The target is the glycine cleavage system H protein: MSIPTDRTYSETHEWLKVEGDVLTIGLTSYAVDQLTDVTFAEMQPVGTEIGAGDSIGEVESVKTSSDVYSPVGGEIIEVNDEVESSPEILNSDPFEAGWLVKIKISDQGSLGDAMDAEAYSASIA

The starting nanobody, numbered sequentially along its chain, is: QVQLQESGGGLEQAGDSLRLSCAASGLTFSNGARGWFRQAPGKEREFVAYISSFSGRTYYTNSVKGRFTISRDNAKNTVYLQMNSLKPEDTAVYYCARIGQFFDYETGNGGAYWGQGTQVTVSS

Nothing here was measured at the bench; every structure and every effect on binding is a prediction.

The first variant was Y105R, in the binder's CDR3. The tyrosine hydrogen-bonded to target E60, lay against K63 and T64, and paired its backbone with that of K63. Against the starting design, the predicted outcome was a gain, and Y105R became the incumbent. The arginine kept the backbone pairing, formed a salt bridge with E60, and hydrogen-bonded to S65 and to the backbone of S61, V62 and T64. A long, positive side chain rich in hydrogen-bond donors probably suited an acid sitting beside a loop of available carbonyls.

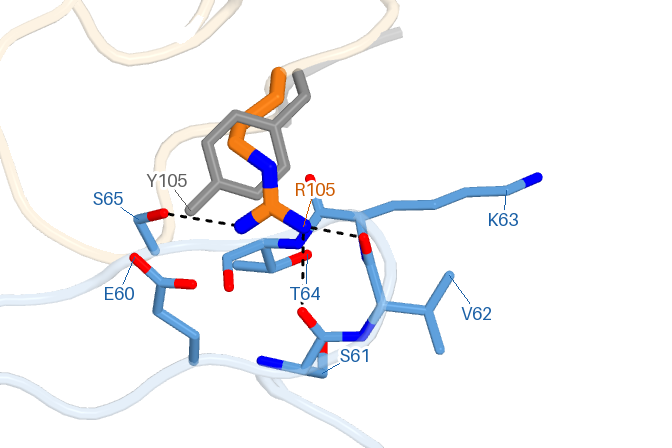
Y105R is shown with target residues E60 through S65, the old side chain in gray, the new one in orange and the target in blue. Each close-up shows one of several predicted models, with close polar atoms joined by dashes; a bond that most other predictions lack is treated as absent in the text.

Next came N31S, in CDR1, where the asparagine rested on target D54 and S55 and hydrogen-bonded to the S55 backbone. This left the modelled binder no more or less sticky than the incumbent, and it was not kept. Serine still touched both residues but lacked the hydrogen bond, which suggested that the bond was worth little.

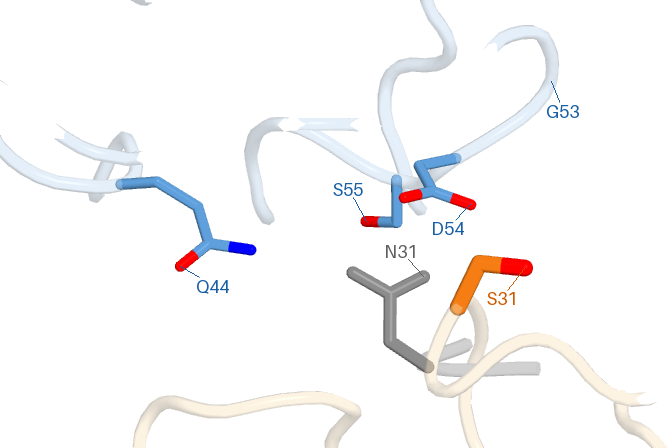
N31S is shown with target Q44, D54 and S55.

One position along was G32S, replacing a glycine that only grazed target S55 and D67. With this substitution, the complex was predicted to be about as stable as before, so the incumbent stayed. The serine brushed D67, and binder Q101 picked up a contact with target Y69. There seemed to be room for a small side chain here, but little for it to do.

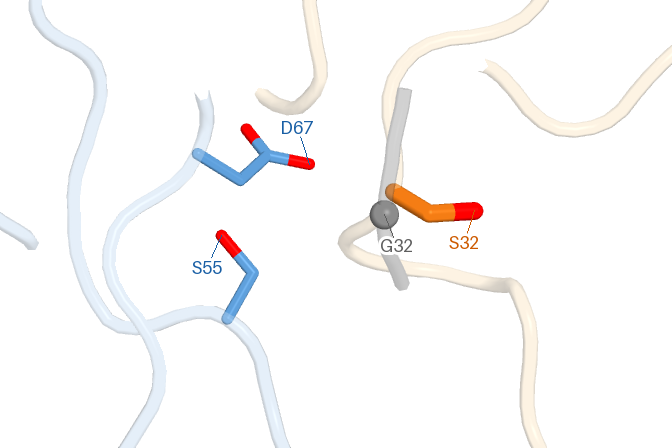
G32S is shown with target S55 and D67.

In CDR2, S52T replaced a serine in slight contact with target E58. This variant's computed binding was weaker than the incumbent's, and it was dropped. Threonine itself just skimmed E58 and E60, but binder S53 lost a hydrogen bond to E58, and binder F54 slipped away from target E42 and M43. The extra methyl group may have nudged the loop out of position.

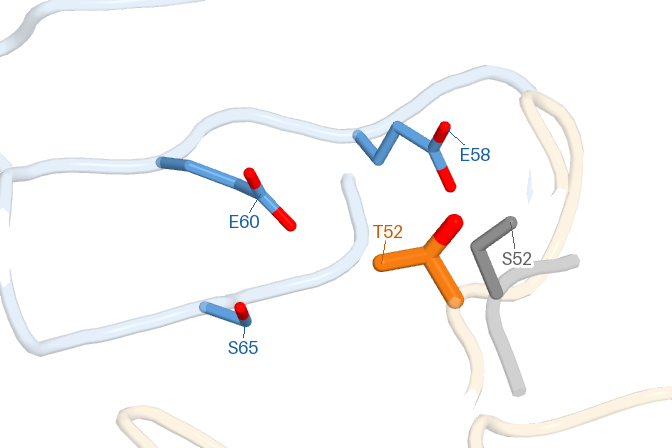
S52T is shown with target E58, E60 and S65.

N31S/G111A/A112I combined the earlier change beside target D54 and S55 with substitutions at two CDR3 positions that had no lasting contact with the target. For predicted binding, the combination was beneficial, and all three were carried forward. This time binder S31 hydrogen-bonded to the backbone of target S55, and binder S52 gained a hydrogen bond to E58, while A111 and I112 stayed clear of the target. Since N31S alone had been neutral, the CDR3 pair may have helped by shaping its loop, but the contacts did not settle the cause.

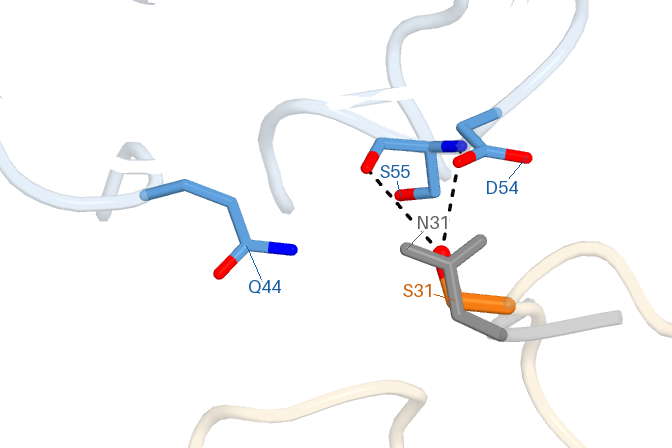
N31S is shown with target Q44, D54 and S55.

Back in CDR2, R57S replaced an arginine that lay across target F40 and formed a salt bridge with E60. Predicted binding went down sharply, and the arginine was retained. Serine made no stable contact with the target. Around it, binder F54 and S55 lost their backbone hydrogen bonds to E58, and binder Y59 came away from E60. The arginine had apparently supplied both charge and reach, helping to hold its neighbours against this acidic strand.

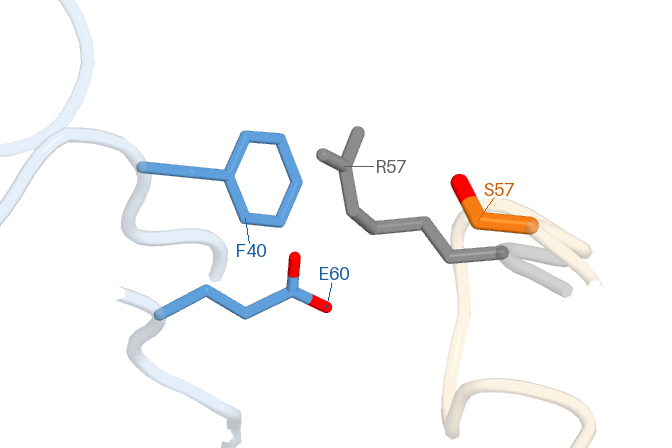
R57S is shown with target F40 and E60.

Q101A, in CDR3, shortened a glutamine that leaned on target T12 and hydrogen-bonded to its backbone. Relative to the incumbent, the computed result was a loss, and the variant was set aside. Alanine gave up T12 and made only a glancing contact with S66, while binder F102 lost its backbone hydrogen bond to S66. The position probably needed enough side chain to span the gap to T12.

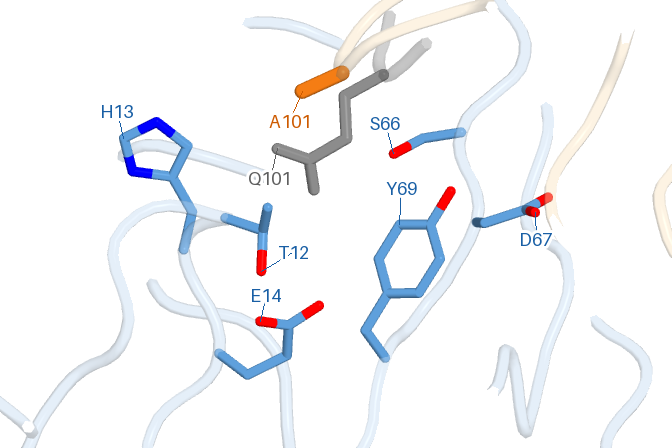
Q101A is shown with target T12, H13, S66 and Y69.

S52D/S53A/F54Y changed three consecutive CDR2 residues. Both serines hydrogen-bonded to target E58, and S53 also to target S55. The phenylalanine covered E42, M43, Q44 and I56 through E58, with its backbone bonded to E58. The substitutions rendered the modelled binder far less sticky, and none was kept. Aspartate put a negative charge next to E58 and E60, alanine had no hydroxyl to offer, and tyrosine covered only Q44 and G57, though it hydrogen-bonded to target S55. Charge repulsion and the lost bonds to E58 were plausible causes, but this variant could not separate them.

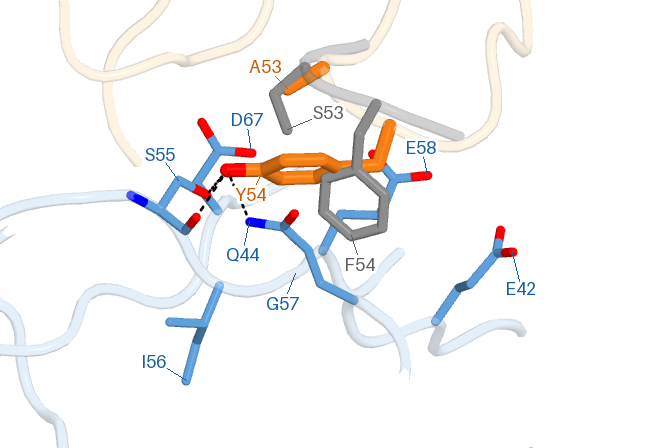
F54Y and S53A are shown with target E42, Q44, S55, G57, E58 and D67.

G32N returned to the CDR1 glycine, which now just brushed target D67. With asparagine there, the complex was expected to be about as stable as before, and the incumbent stood. The new side chain lightly touched D67 and Y69. Binder Q101 gained a contact with Y69, while binder F54 lost one with I56. As with serine, the position appeared tolerant and peripheral.

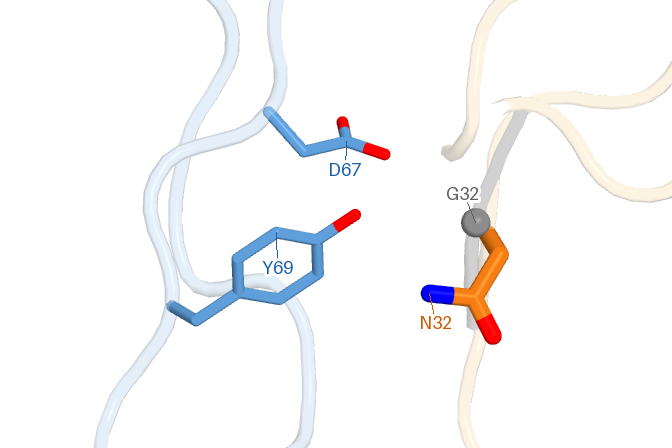
G32N is shown with target D67 and Y69.

G32N/R34F/Q101L repeated that substitution and added two more. Binder R34 had no persistent target contact, and Q101 still rested on T12 and bonded to its backbone. This variant's predicted binding was stronger than the incumbent's, so it took over with all three substitutions. Leucine gave up the hydrogen bond but nestled against both T12 and Y69. Neither N32 nor F34 held on to the target, and binder A33 lost a backbone hydrogen bond to D67. Nonpolar contact with the Y69 ring was an appealing explanation, and it fitted the failure of the much shorter alanine. Still, Q101L was never tried alone, and R34F might have acted indirectly.

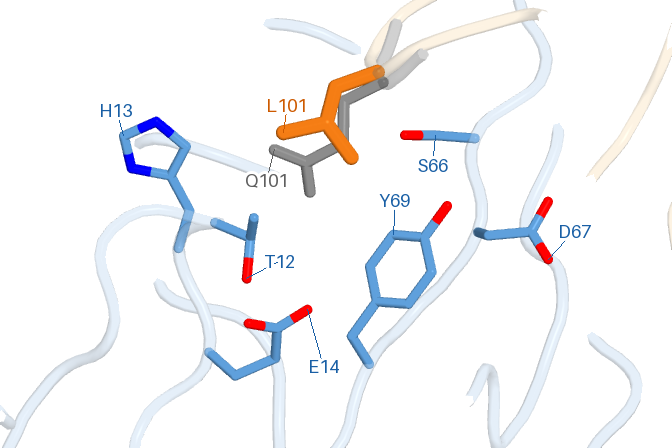
Q101L is shown with target T12, H13, S66 and Y69.

S53A then appeared by itself. This CDR2 serine hydrogen-bonded to target E58 and D67, and to E58 through its backbone as well. For modelled binding, the substitution was severely detrimental, and it was discarded. Alanine made only faint contact with target S55 and D67. Binder F54 lost its backbone bond to E58, and binder S31 let go of target S55. A single hydroxyl between two acids seemed to organize much of this region, so its removal may also have contributed to the loss with S52D/S53A/F54Y.

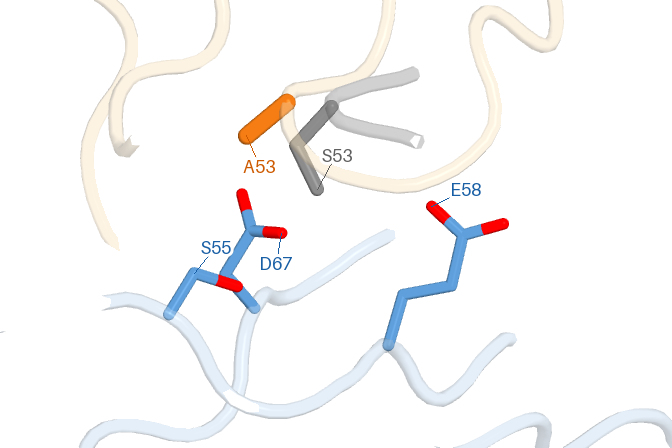
S53A is shown with target S55, E58 and D67.

Y50I/S55I/R57P also lay in CDR2. Binder Y50 rested on target S65, binder S55 held E58 through both side chain and backbone, and R57 engaged F40 and E60. Computed binding fell steeply, and the incumbent remained. I50 scarcely reached S65, I55 touched E42 instead of E58, and P57 merely grazed E58. Binder S53 lost its bonds to E58 too. Nonpolar residues presumably could not satisfy these acids, and proline may have distorted the loop. Losing R57 had already proved costly, so the share of the two isoleucines was unclear.

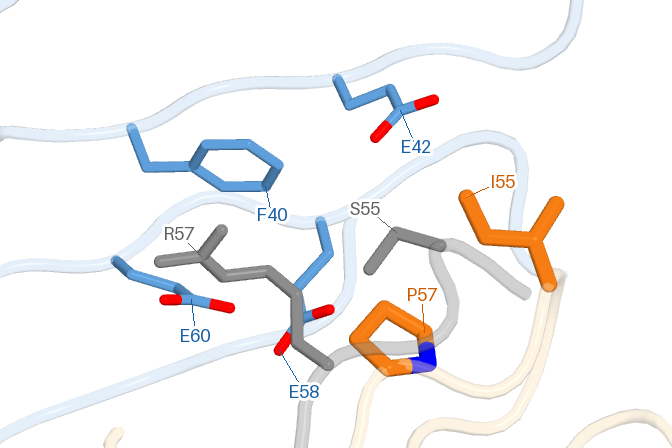
R57P and S55I are shown with target F40, E42, E58 and E60.

In CDR3, L101V/F102L/R105S made three side chains smaller. L101 touched target T12 and Y69, F102 sat against H13 and the helical residues A31, Q34 and L35, and R105 bound the stretch from E60 to S65. Compared with the incumbent, the predicted outcome was a heavy loss, and the variant was rejected. Valine kept both partners, and leucine kept the helix but lost H13. Serine bonded only to the backbone of K63. Given the earlier gain from Y105R, the missing arginine was a likely contributor, though the missing ring at 102 may have mattered as well.

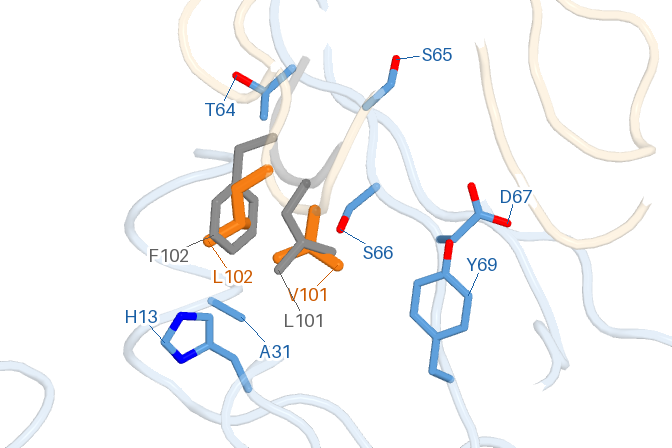
F102L and L101V are shown with target H13, A31, S66 and Y69.

F54Y/R57H/R105N replaced the phenylalanine lying over target E42 through Q44, G57 and E58, along with both arginines that formed salt bridges to E60. It left the binder far less sticky in the prediction and was not adopted. Tyrosine held only E42 and Q44. Histidine still touched F40 and hydrogen-bonded to E60, and asparagine kept only K63. Both salt bridges were gone, as were the bonds from binder S53 to E58. Neutral polar groups looked like poor stand-ins for arginine, although the tyrosine's effect could not be separated from theirs.

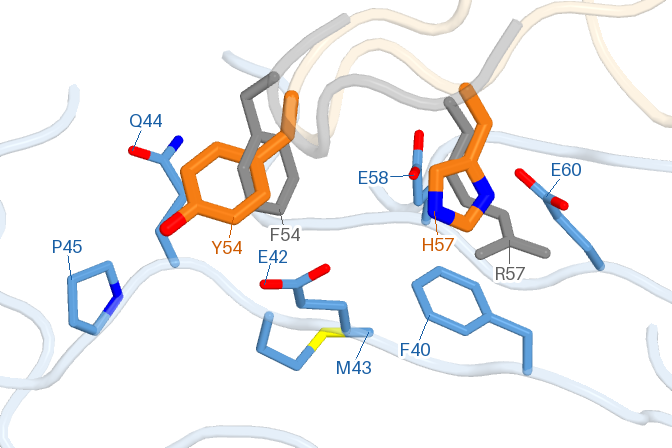
F54Y and R57H are shown with target F40, E42, Q44, E58 and E60.

F54E changed that same CDR2 phenylalanine alone, at its seat on target E42, M43, Q44, G57 and E58. With glutamate there, the complex was predicted to be less stable, and the phenylalanine stayed. Glutamate preserved the backbone bond to E58 but otherwise touched only Q44, and binder R105 lost its salt bridge to E60. The likely cost was trading a broad ring for a negative charge near two target acids.

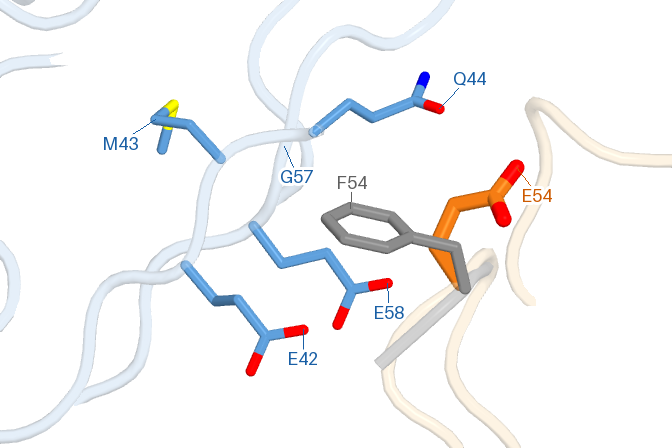
F54E is shown with target E42, M43, Q44, G57 and E58.

The best design overall was therefore the one reached with G32N/R34F/Q101L. It carried N31S/G32N/R34F/Q101L/Y105R/G111A/A112I and was predicted to bind far better than the starting nanobody.

Its sequence was: QVQLQESGGGLEQAGDSLRLSCAASGLTFSSNAFGWFRQAPGKEREFVAYISSFSGRTYYTNSVKGRFTISRDNAKNTVYLQMNSLKPEDTAVYYCARIGLFFDRETGNGAIYWGQGTQVTVSS

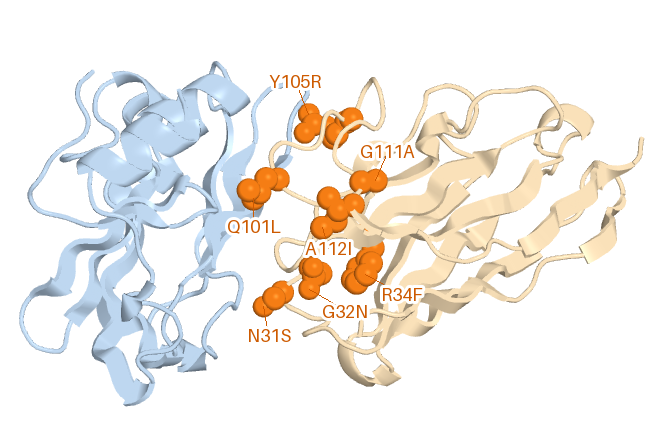
The whole final complex is shown with the target in pale blue, the binder in pale orange and the side chains that differ from the start as orange spheres.

So what did this target want? Above all, the predictions favored partners for its acids, E58 and E60. That meant arginine at binder 57, reaching over F40 to E60, and at binder 105, meeting E60 and the adjoining loop backbone. It also meant small hydroxyl side chains around E58, with serine at binder 52, 53 and 55. Serine 53 had the clearest support, while 55 was changed only in combination.

Around that polar core, the predictions favored nonpolar cover: phenylalanine at binder 54 over target E42 through Q44, and a side chain at 101 large enough to reach T12, with leucine also touching Y69. Phenylalanine at 102 lay against H13 and the target helix, though its contribution was never isolated. Binder 31 and 32 tolerated the small polar residues tried, and the substitutions at 34, 111 and 112 came with gains that their contacts did not explain. The changes to avoid, by these predictions, were adding negative charge near the target's glutamates, branching the side chain at 52, removing the hydroxyl at 53, and giving up either arginine.